Interviewer: Let's start with the surface the binder covers. The target is a DUF2442 domain-containing protein from the PVC group of bacteria, and the binder is a nanobody.
Target sequence: MMHFVKKVEYVNEYKLRLTFENGKVKIFDMEDRLRTAKNMFLPLKDIEFFKKVKCEEGTIVWPNGVDLCPDVLYKCSKDIPKEKKSKTIRKKATAKKPIHKRIPH
Starting nanobody: QVQLVESGGGLVQAGGSLRLSCAASGFTLSNAAVRWYRQAPGKEREWVAAIDLIDGTIYYADSVKGRFTISRDNAKNTVYLQMNSLKPEDTAVYYCNVHVFIWNGFTLRYWGQGTQVTVSA

Predicted starting complex, target first:
Amino acid sequence: MMHFVKKVEYVNEYKLRLTFENGKVKIFDMEDRLRTAKNMFLPLKDIEFFKKVKCEEGTIVWPNGVDLCPDVLYKCSKDIPKEKKSKTIRKKATAKKPIHKRIPH
Amino acid sequence: QVQLVESGGGLVQAGGSLRLSCAASGFTLSNAAVRWYRQAPGKEREWVAAIDLIDGTIYYADSVKGRFTISRDNAKNTVYLQMNSLKPEDTAVYYCNVHVFIWNGFTLRYWGQGTQVTVSA
């Protein structure tokens, strides 16, 4: 089954939540990809432009026509566990915020 | 410039076969995800077959699985769709679509002009 995207939502930073037609929900983190962005990809570093992403034809597209292949989106994104929210509590010593560590692709 | 030219469409009787070709220029097909779509009269365009960009995995829509075969000839920079056991329901304009790898997973999309396939009862 092709891994088409049916919904995209902005999360924070350069992270997108992708809902695929097979029901999977994944986080796609673009921070590392965009670090050296140039030319037609450079506008994606502007968060207001980044947020304008839309789902189109089974993938995601920005207003300037840049997209990613659905197979890249599926294989490079991280699954969201279907765990209960009760695991949001963490030890409260000099509590470090949950750091959104860069996830290698 | 990037160009996709489909050919091989035509009129065929039910049960027959056709082979569609999509000749590419301006980029190398081994550096692209390749897809066939079709659009029947009064219906939305639908995906038919694909070759994955990353690992070359081949996918088919359930409606054509076992009857259609997508393939690629990198030496001729051409992708094919072999259509066997054709049915009147396969009547549509068939489109070649590519996502050409540019940089770091980013792609640009291109479409061909389409080729008509008509399957008579």
Residues are numbered sequentially along each chain. What does the nanobody meet there?

Designer: A mixed surface. The target's first residues offer greasy side chains, Met1, Met2 and Phe4. A helix adds Met30, Leu34 and Phe41, with Arg33 and Thr36 among them. Around these lie acidic residues, Glu56, Glu57, Asp67 and Asp71, and the basic Lys75. The nanobody's second loop covers the start of the chain and the area near Asp71, while its third loop lies over the helix and Asp67. Everything here, structures and outcomes alike, is computed; none of it has been measured.

Interviewer: The first mutant is Y59E. What does the tyrosine do?

Designer: Tyr59, in the nanobody's second loop, lies against the target's Met1 and Met2. With the substitution, computed binding goes down by a large margin, so the parent stays as it is. The model doesn't place Glu59 with confidence, so its new contacts can't be read. A likely reason is that glutamate is shorter than tyrosine and brings a negative charge to two greasy methionines.

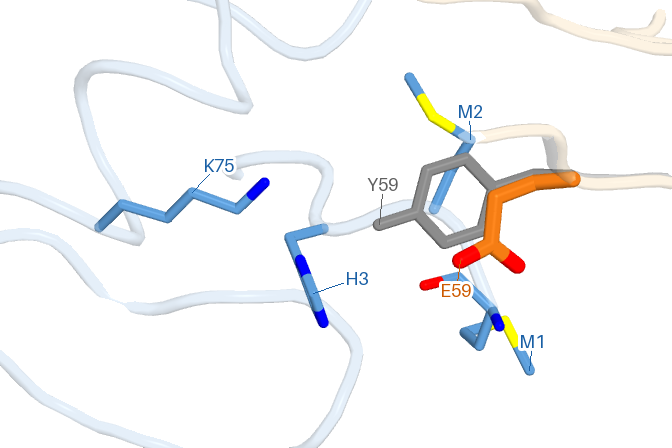
Y59E laid onto the earlier design's pose, with old Tyr59 in gray, new Glu59 in orange and the target's Met1, Met2, His3 and Lys75 in blue. The close-ups each come from a single predicted structure, whose polar contacts are dashed; only those that persist from model to model count as bonds in the text.

Interviewer: Next is T107V, in the third loop.

Designer: Thr107 makes a backbone-to-backbone hydrogen bond with the target's Asp67, plus a further hydrogen bond to that same residue. The valine mutant is predicted to diminish binding, and the parent is kept. Val107 retains the backbone pairing and rests against Asp67, Leu68 and Cys69. Nearby, the nanobody's His99 gains contact with Thr59 and Asp67 of the target, while Arg109 no longer lies against Asp67. Valine's side chain can't hydrogen bond, which probably costs more than the added greasy contact returns.

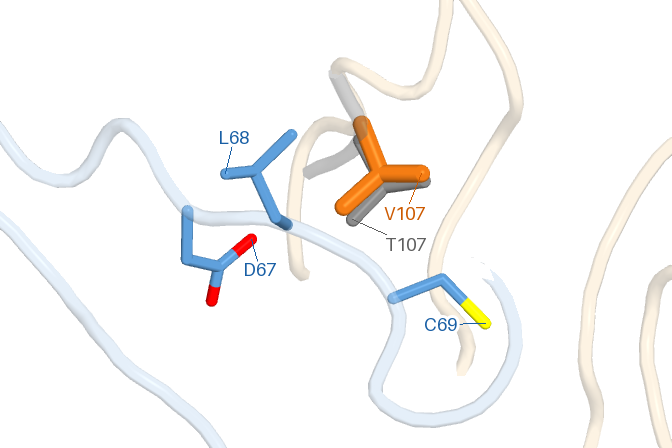
T107V, with the target's Asp67, Leu68 and Cys69.

Interviewer: Then F106E. What is the phenylalanine touching?

Designer: A broad greasy patch. Phe106 in the third loop contacts the target's Met30, Leu34, Phe41, Leu44, Val66 and Leu68. Predicted affinity is lower with glutamate, and the parent doesn't change. Glu106 keeps only Phe41, and the neighbouring Asn104 loses its backbone hydrogen bond to the target's Arg33. A charged side chain is presumably a poor match for so many greasy neighbours.

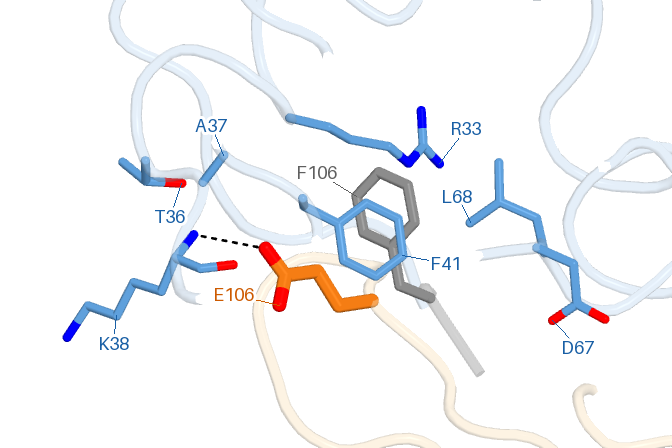
F106E, with the target's Arg33, Thr36, Ala37, Lys38, Phe41, Asp67 and Leu68.

Interviewer: Back to position 59, now with Y59V. This one is greasy rather than charged.

Designer: The parent still has Tyr59 against the target's Met1 and Met2. The valine substitution is predicted to destabilize the complex strongly, so tyrosine stays. Val59 has no reliable modelled position, and no contacts can be claimed for it. Valine suits methionines in character but is much shorter than tyrosine, so reach may be what is missing.

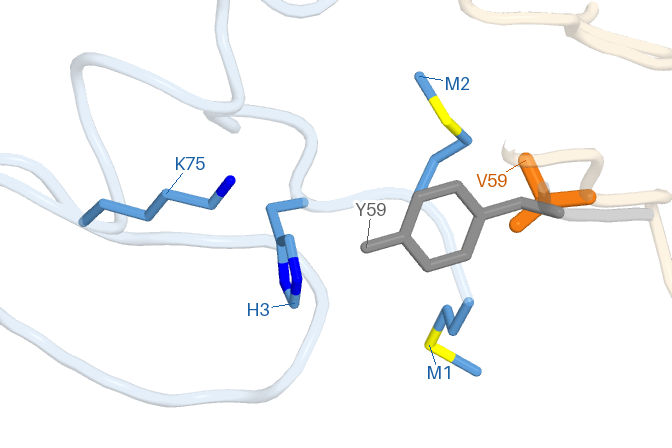
Y59V, with the target's Met1, Met2, His3 and Lys75.

Interviewer: And T107D, which puts an acid at the position where valine was tried?

Designer: Again the residue being replaced is Thr107, with its two kinds of hydrogen bond to the target's Asp67. Computed binding goes down, and the parent holds. The model is unsure where Asp107 sits. The plausible problem is charge: the substitution sets one aspartate beside another, and like charges repel.

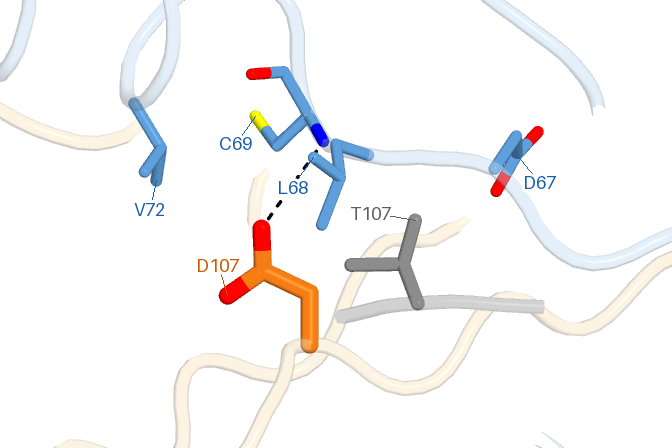
T107D, with the target's Asp67, Leu68, Cys69 and Val72.

Interviewer: Y59I comes next. Isoleucine is a little bigger than valine.

Designer: It replaces the same tyrosine contact with Met1 and Met2 of the target. The mutant is predicted to diminish binding, and the drop is large; the parent remains in place. Ile59 isn't confidently positioned either. Like valine, isoleucine is greasy but falls well short of tyrosine's length, which may be why it fails to stand in.

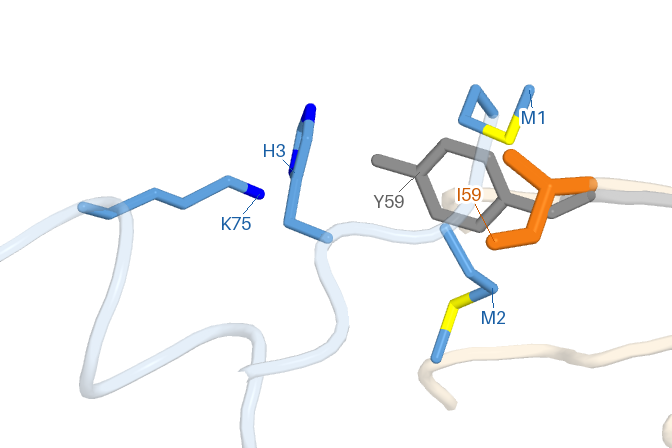
Y59I laid onto the earlier design's pose, with the target's Met1, Met2, His3 and Lys75.

Interviewer: What about L108H, at the neighbour of Thr107?

Designer: Leu108 touches one target residue, Met40. Predicted affinity is essentially unchanged with histidine, so there is no reason to replace the parent. His108 still meets Met40. Elsewhere the nanobody's His99 touches the target's Thr59, Arg109 gains a backbone hydrogen bond to Asp67, and Trp111 gains a hydrogen bond to Glu57. Those additions bring no predicted benefit, and the contacts don't say why.

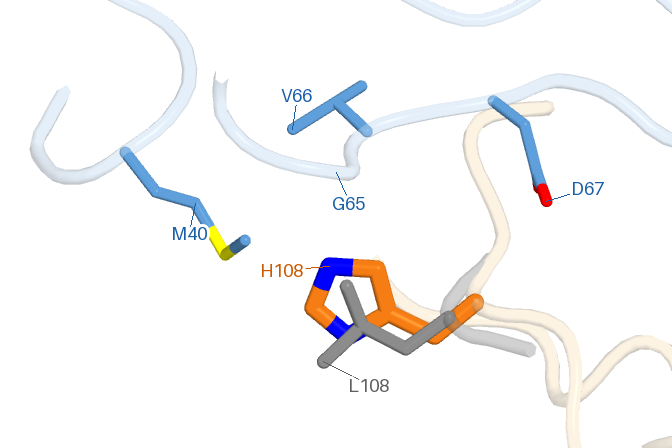
L108H, with the target's Met40, Gly65, Val66 and Asp67.

Interviewer: Y59L, then: another greasy side chain for the tyrosine.

Designer: The contact at stake is once more the one with the target's Met1 and Met2. Leucine is predicted to destabilize the complex, by a wide margin, and the parent keeps Tyr59. As with the other two greasy substitutions, the new side chain can't be placed with confidence. Leucine too is shorter than tyrosine, so the inference about reach still fits.

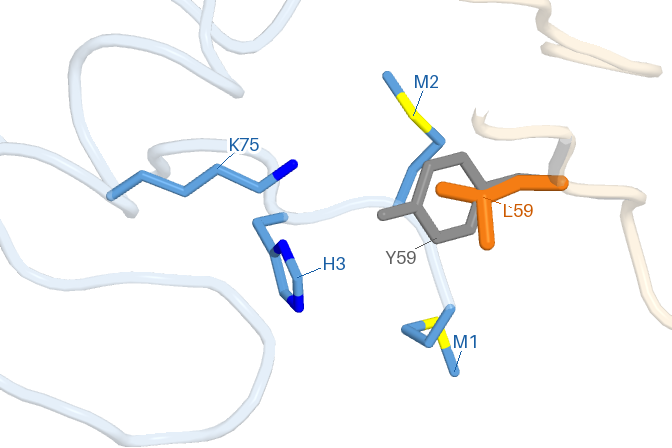
Y59L laid onto the earlier design's pose, with the target's Met1, Met2, His3 and Lys75.

Interviewer: A50I enlarges a small residue. What is Ala50 near?

Designer: Ala50, in the second loop, sits against the target's Met2. With isoleucine there, computed binding goes down, and the parent is retained. The modelled position of Ile50 is too uncertain to list contacts. Size is the obvious suspect, since isoleucine is much bulkier than alanine and may crowd the spot.

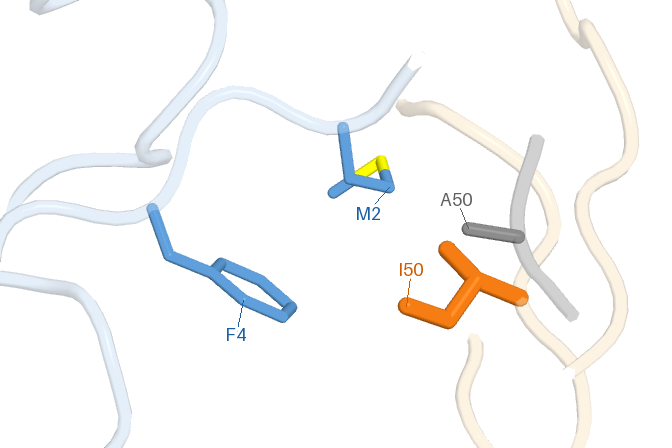
A50I, with the target's Met2 and Phe4.

Interviewer: R109W swaps a charge for a large ring. What does the arginine hold?

Designer: Arg109, in the third loop, forms salt bridges with three acids of the target, Glu56, Glu57 and Asp67, and also lies against Asp67. The tryptophan mutant has lower predicted affinity, so the parent stands. Trp109 does find plenty to touch: Glu56, Glu57, Thr59 and Asp67, with a backbone hydrogen bond to Asp67. Other nanobody residues gain as well, Arg35 a salt bridge with the target's Asp71, Leu53 a contact with Asp71, and His99 one with Thr59. None of this appears to make up for losing a positive charge among three negative ones.

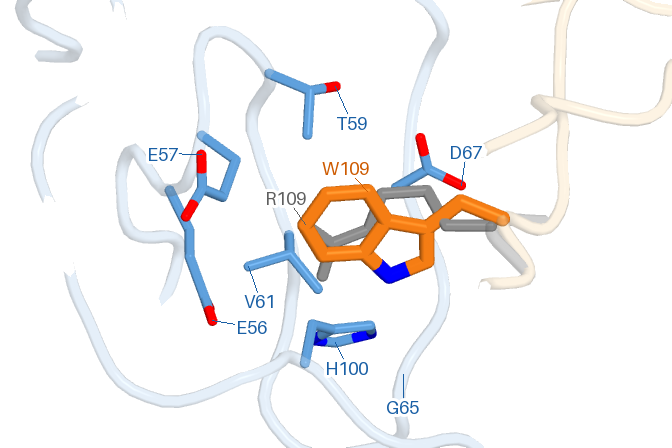
R109W, with the old binder laid onto the new pose and the target's Glu56, Glu57, Thr59, Val61, Gly65, Asp67 and His100.

Interviewer: D52H removes an acid. Where does that aspartate sit?

Designer: Asp52 is in the second loop, close to the target's Asp71, a pairing of like charges. Even so, replacing it is predicted to diminish binding greatly, and the parent keeps its aspartate. His52 has no trustworthy modelled position. Easing a repulsion might be expected to help, so the contacts leave this result unexplained.

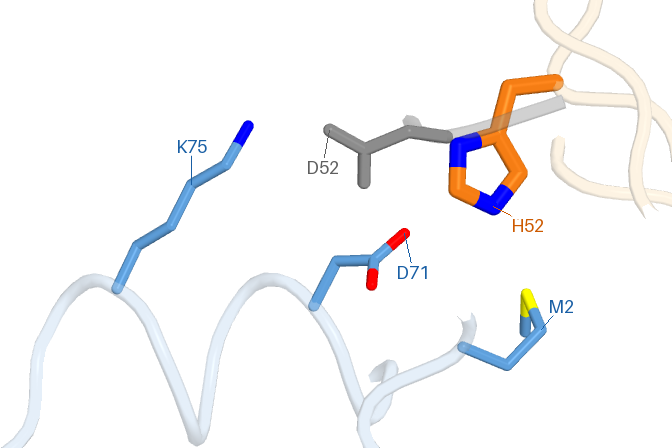
D52H, with the target's Met2, Asp71 and Lys75.

Interviewer: W103R replaces a large ring with a charged chain. What does the tryptophan touch?

Designer: Trp103, in the third loop, lies against the target's Thr36, Ala37 and Phe41. With arginine, computed binding goes up, so W103R is carried forward and becomes part of the parent. Arg103 forms a side-chain hydrogen bond to the backbone of Thr36, and the nanobody's Leu53 now touches Asp71. The polar arginine may simply get more from this stretch of helix than the greasy ring did.

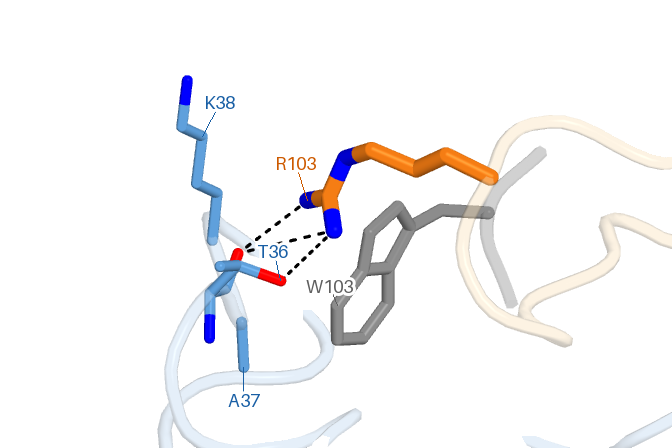
W103R, with the old binder laid onto the new pose and the target's Thr36, Ala37 and Lys38.

Interviewer: On that new parent, I54F. What is Ile54 doing?

Designer: Ile54, in the second loop, contacts the target's Asp71 and Lys75. The phenylalanine substitution is predicted to boost binding by a large margin, and it too joins the parent, alongside W103R. Phe54 keeps both contacts and adds Val72, while the nanobody's Leu108 lets go of Met40. The larger aromatic side chain probably covers more of the surface here.

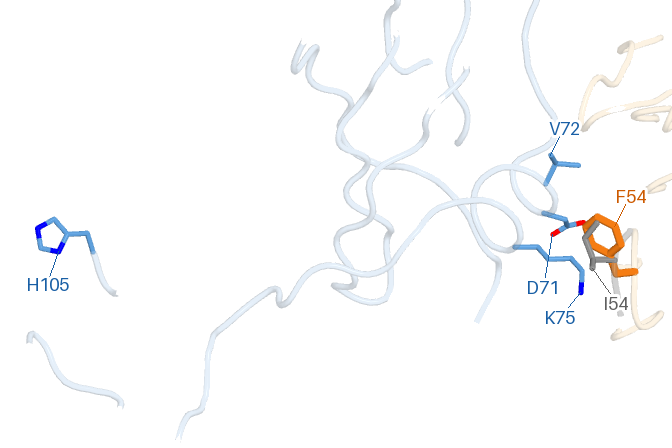
I54F, with the target's Asp71, Val72, Lys75 and His105.

Interviewer: Now Y59R, tried on the parent that carries both changes.

Designer: Tyr59 still rests on the target's Met1 and Met2. This time predicted affinity barely moves, and the parent keeps tyrosine. Arg59 touches both methionines and adds a side-chain hydrogen bond to the backbone of Met1. Arginine is long, like tyrosine, which fits the idea that reach matters here, though this parent differs from the one used for the earlier substitutions.

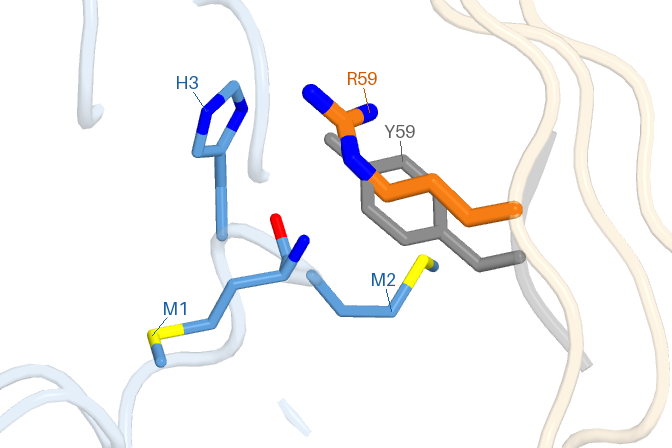
Y59R, with the target's Met1, Met2 and His3.

Interviewer: H99I is at a residue that has come up only as a neighbour so far.

Designer: In this parent His99, in the third loop, hydrogen bonds to the target's Asp67 and lies against Asp67, Leu68 and Cys69. Isoleucine is predicted to destabilize the complex severely, so the parent is unchanged. The model gives Ile99 no dependable position. Its greasy side chain can't hydrogen bond to Asp67, a likely part of the loss.

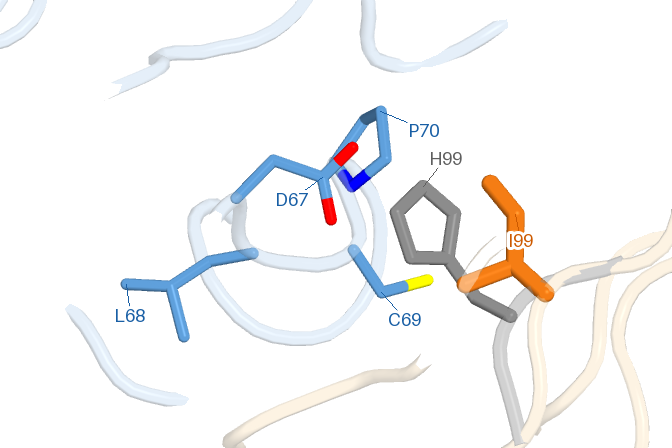
H99I, with the target's Asp67, Leu68, Cys69 and Pro70.

Interviewer: And N104E?

Designer: Asn104, also in the third loop, has a backbone hydrogen bond to the target's Arg33 and another hydrogen bond to Thr36. Computed binding goes down with glutamate, and the parent remains. Glu104 keeps the bond to Thr36 but loses the one to Arg33, and the nanobody's Phe106 loses Leu34. An acid near an arginine might have been expected to help, so the contacts show what is lost without showing why.

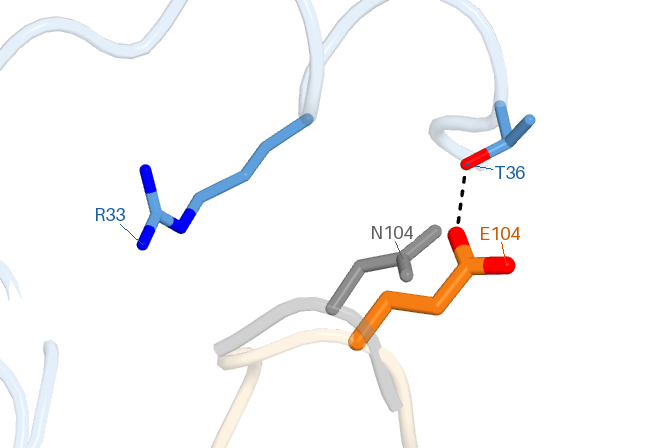
N104E, with the target's Arg33 and Thr36.

Interviewer: Which design comes out best overall?

Designer: The parent carrying W103R and I54F. Its computed binding is far above that of the starting nanobody.
Best design: QVQLVESGGGLVQAGGSLRLSCAASGFTLSNAAVRWYRQAPGKEREWVAAIDLFDGTIYYADSVKGRFTISRDNAKNTVYLQMNSLKPEDTAVYYCNVHVFIRNGFTLRYWGQGTQVTVSA

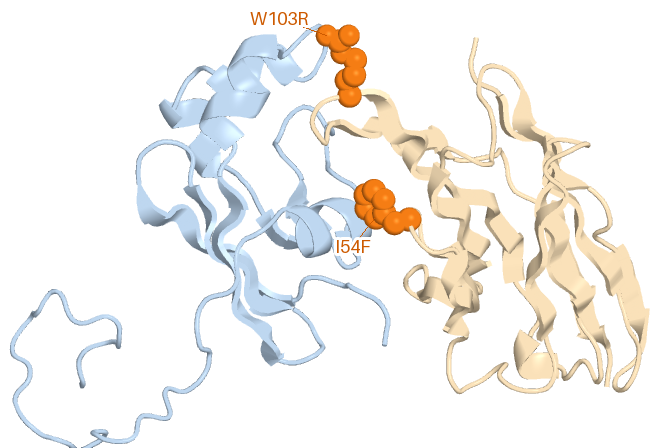
The whole final complex, with the target in pale blue, the nanobody in pale orange and the side chains that differ from the start as orange spheres.

Interviewer: So what does this target want from a binder?

Designer: The predictions favor a long side chain at position 59 to reach the target's Met1 and Met2. Tyrosine and arginine score alike, while valine, isoleucine, leucine and glutamate all fall far behind. Next to it, position 50 favors small alanine over bulky isoleucine.

At position 54, a large aromatic over Asp71, Val72 and Lys75 is the strongest gain. Aspartate at 52 is worth keeping against histidine: in the final model it hydrogen bonds to the target's His3, despite sitting near Asp71.

In the third loop, position 106 needs a greasy ring for the helix around Leu34 and Phe41, not an acid. Position 103 does better with arginine than tryptophan. Around Asp67, the predictions favor hydrogen bonding from His99 and Thr107 and a positive charge at 109; greasy replacements do worse at all three, and so does an added acid at 107. Asn104 is preferred to glutamate, for reasons that stay unclear, and position 108 tolerates leucine or histidine.

The thing to avoid is trusting contact alone. The tryptophan at 109 touches plenty and still loses predicted affinity, so the kind of contact matters as much as the amount. Each of these lessons rests on a few modelled substitutions, and whether any of these nanobodies really binds is unknown.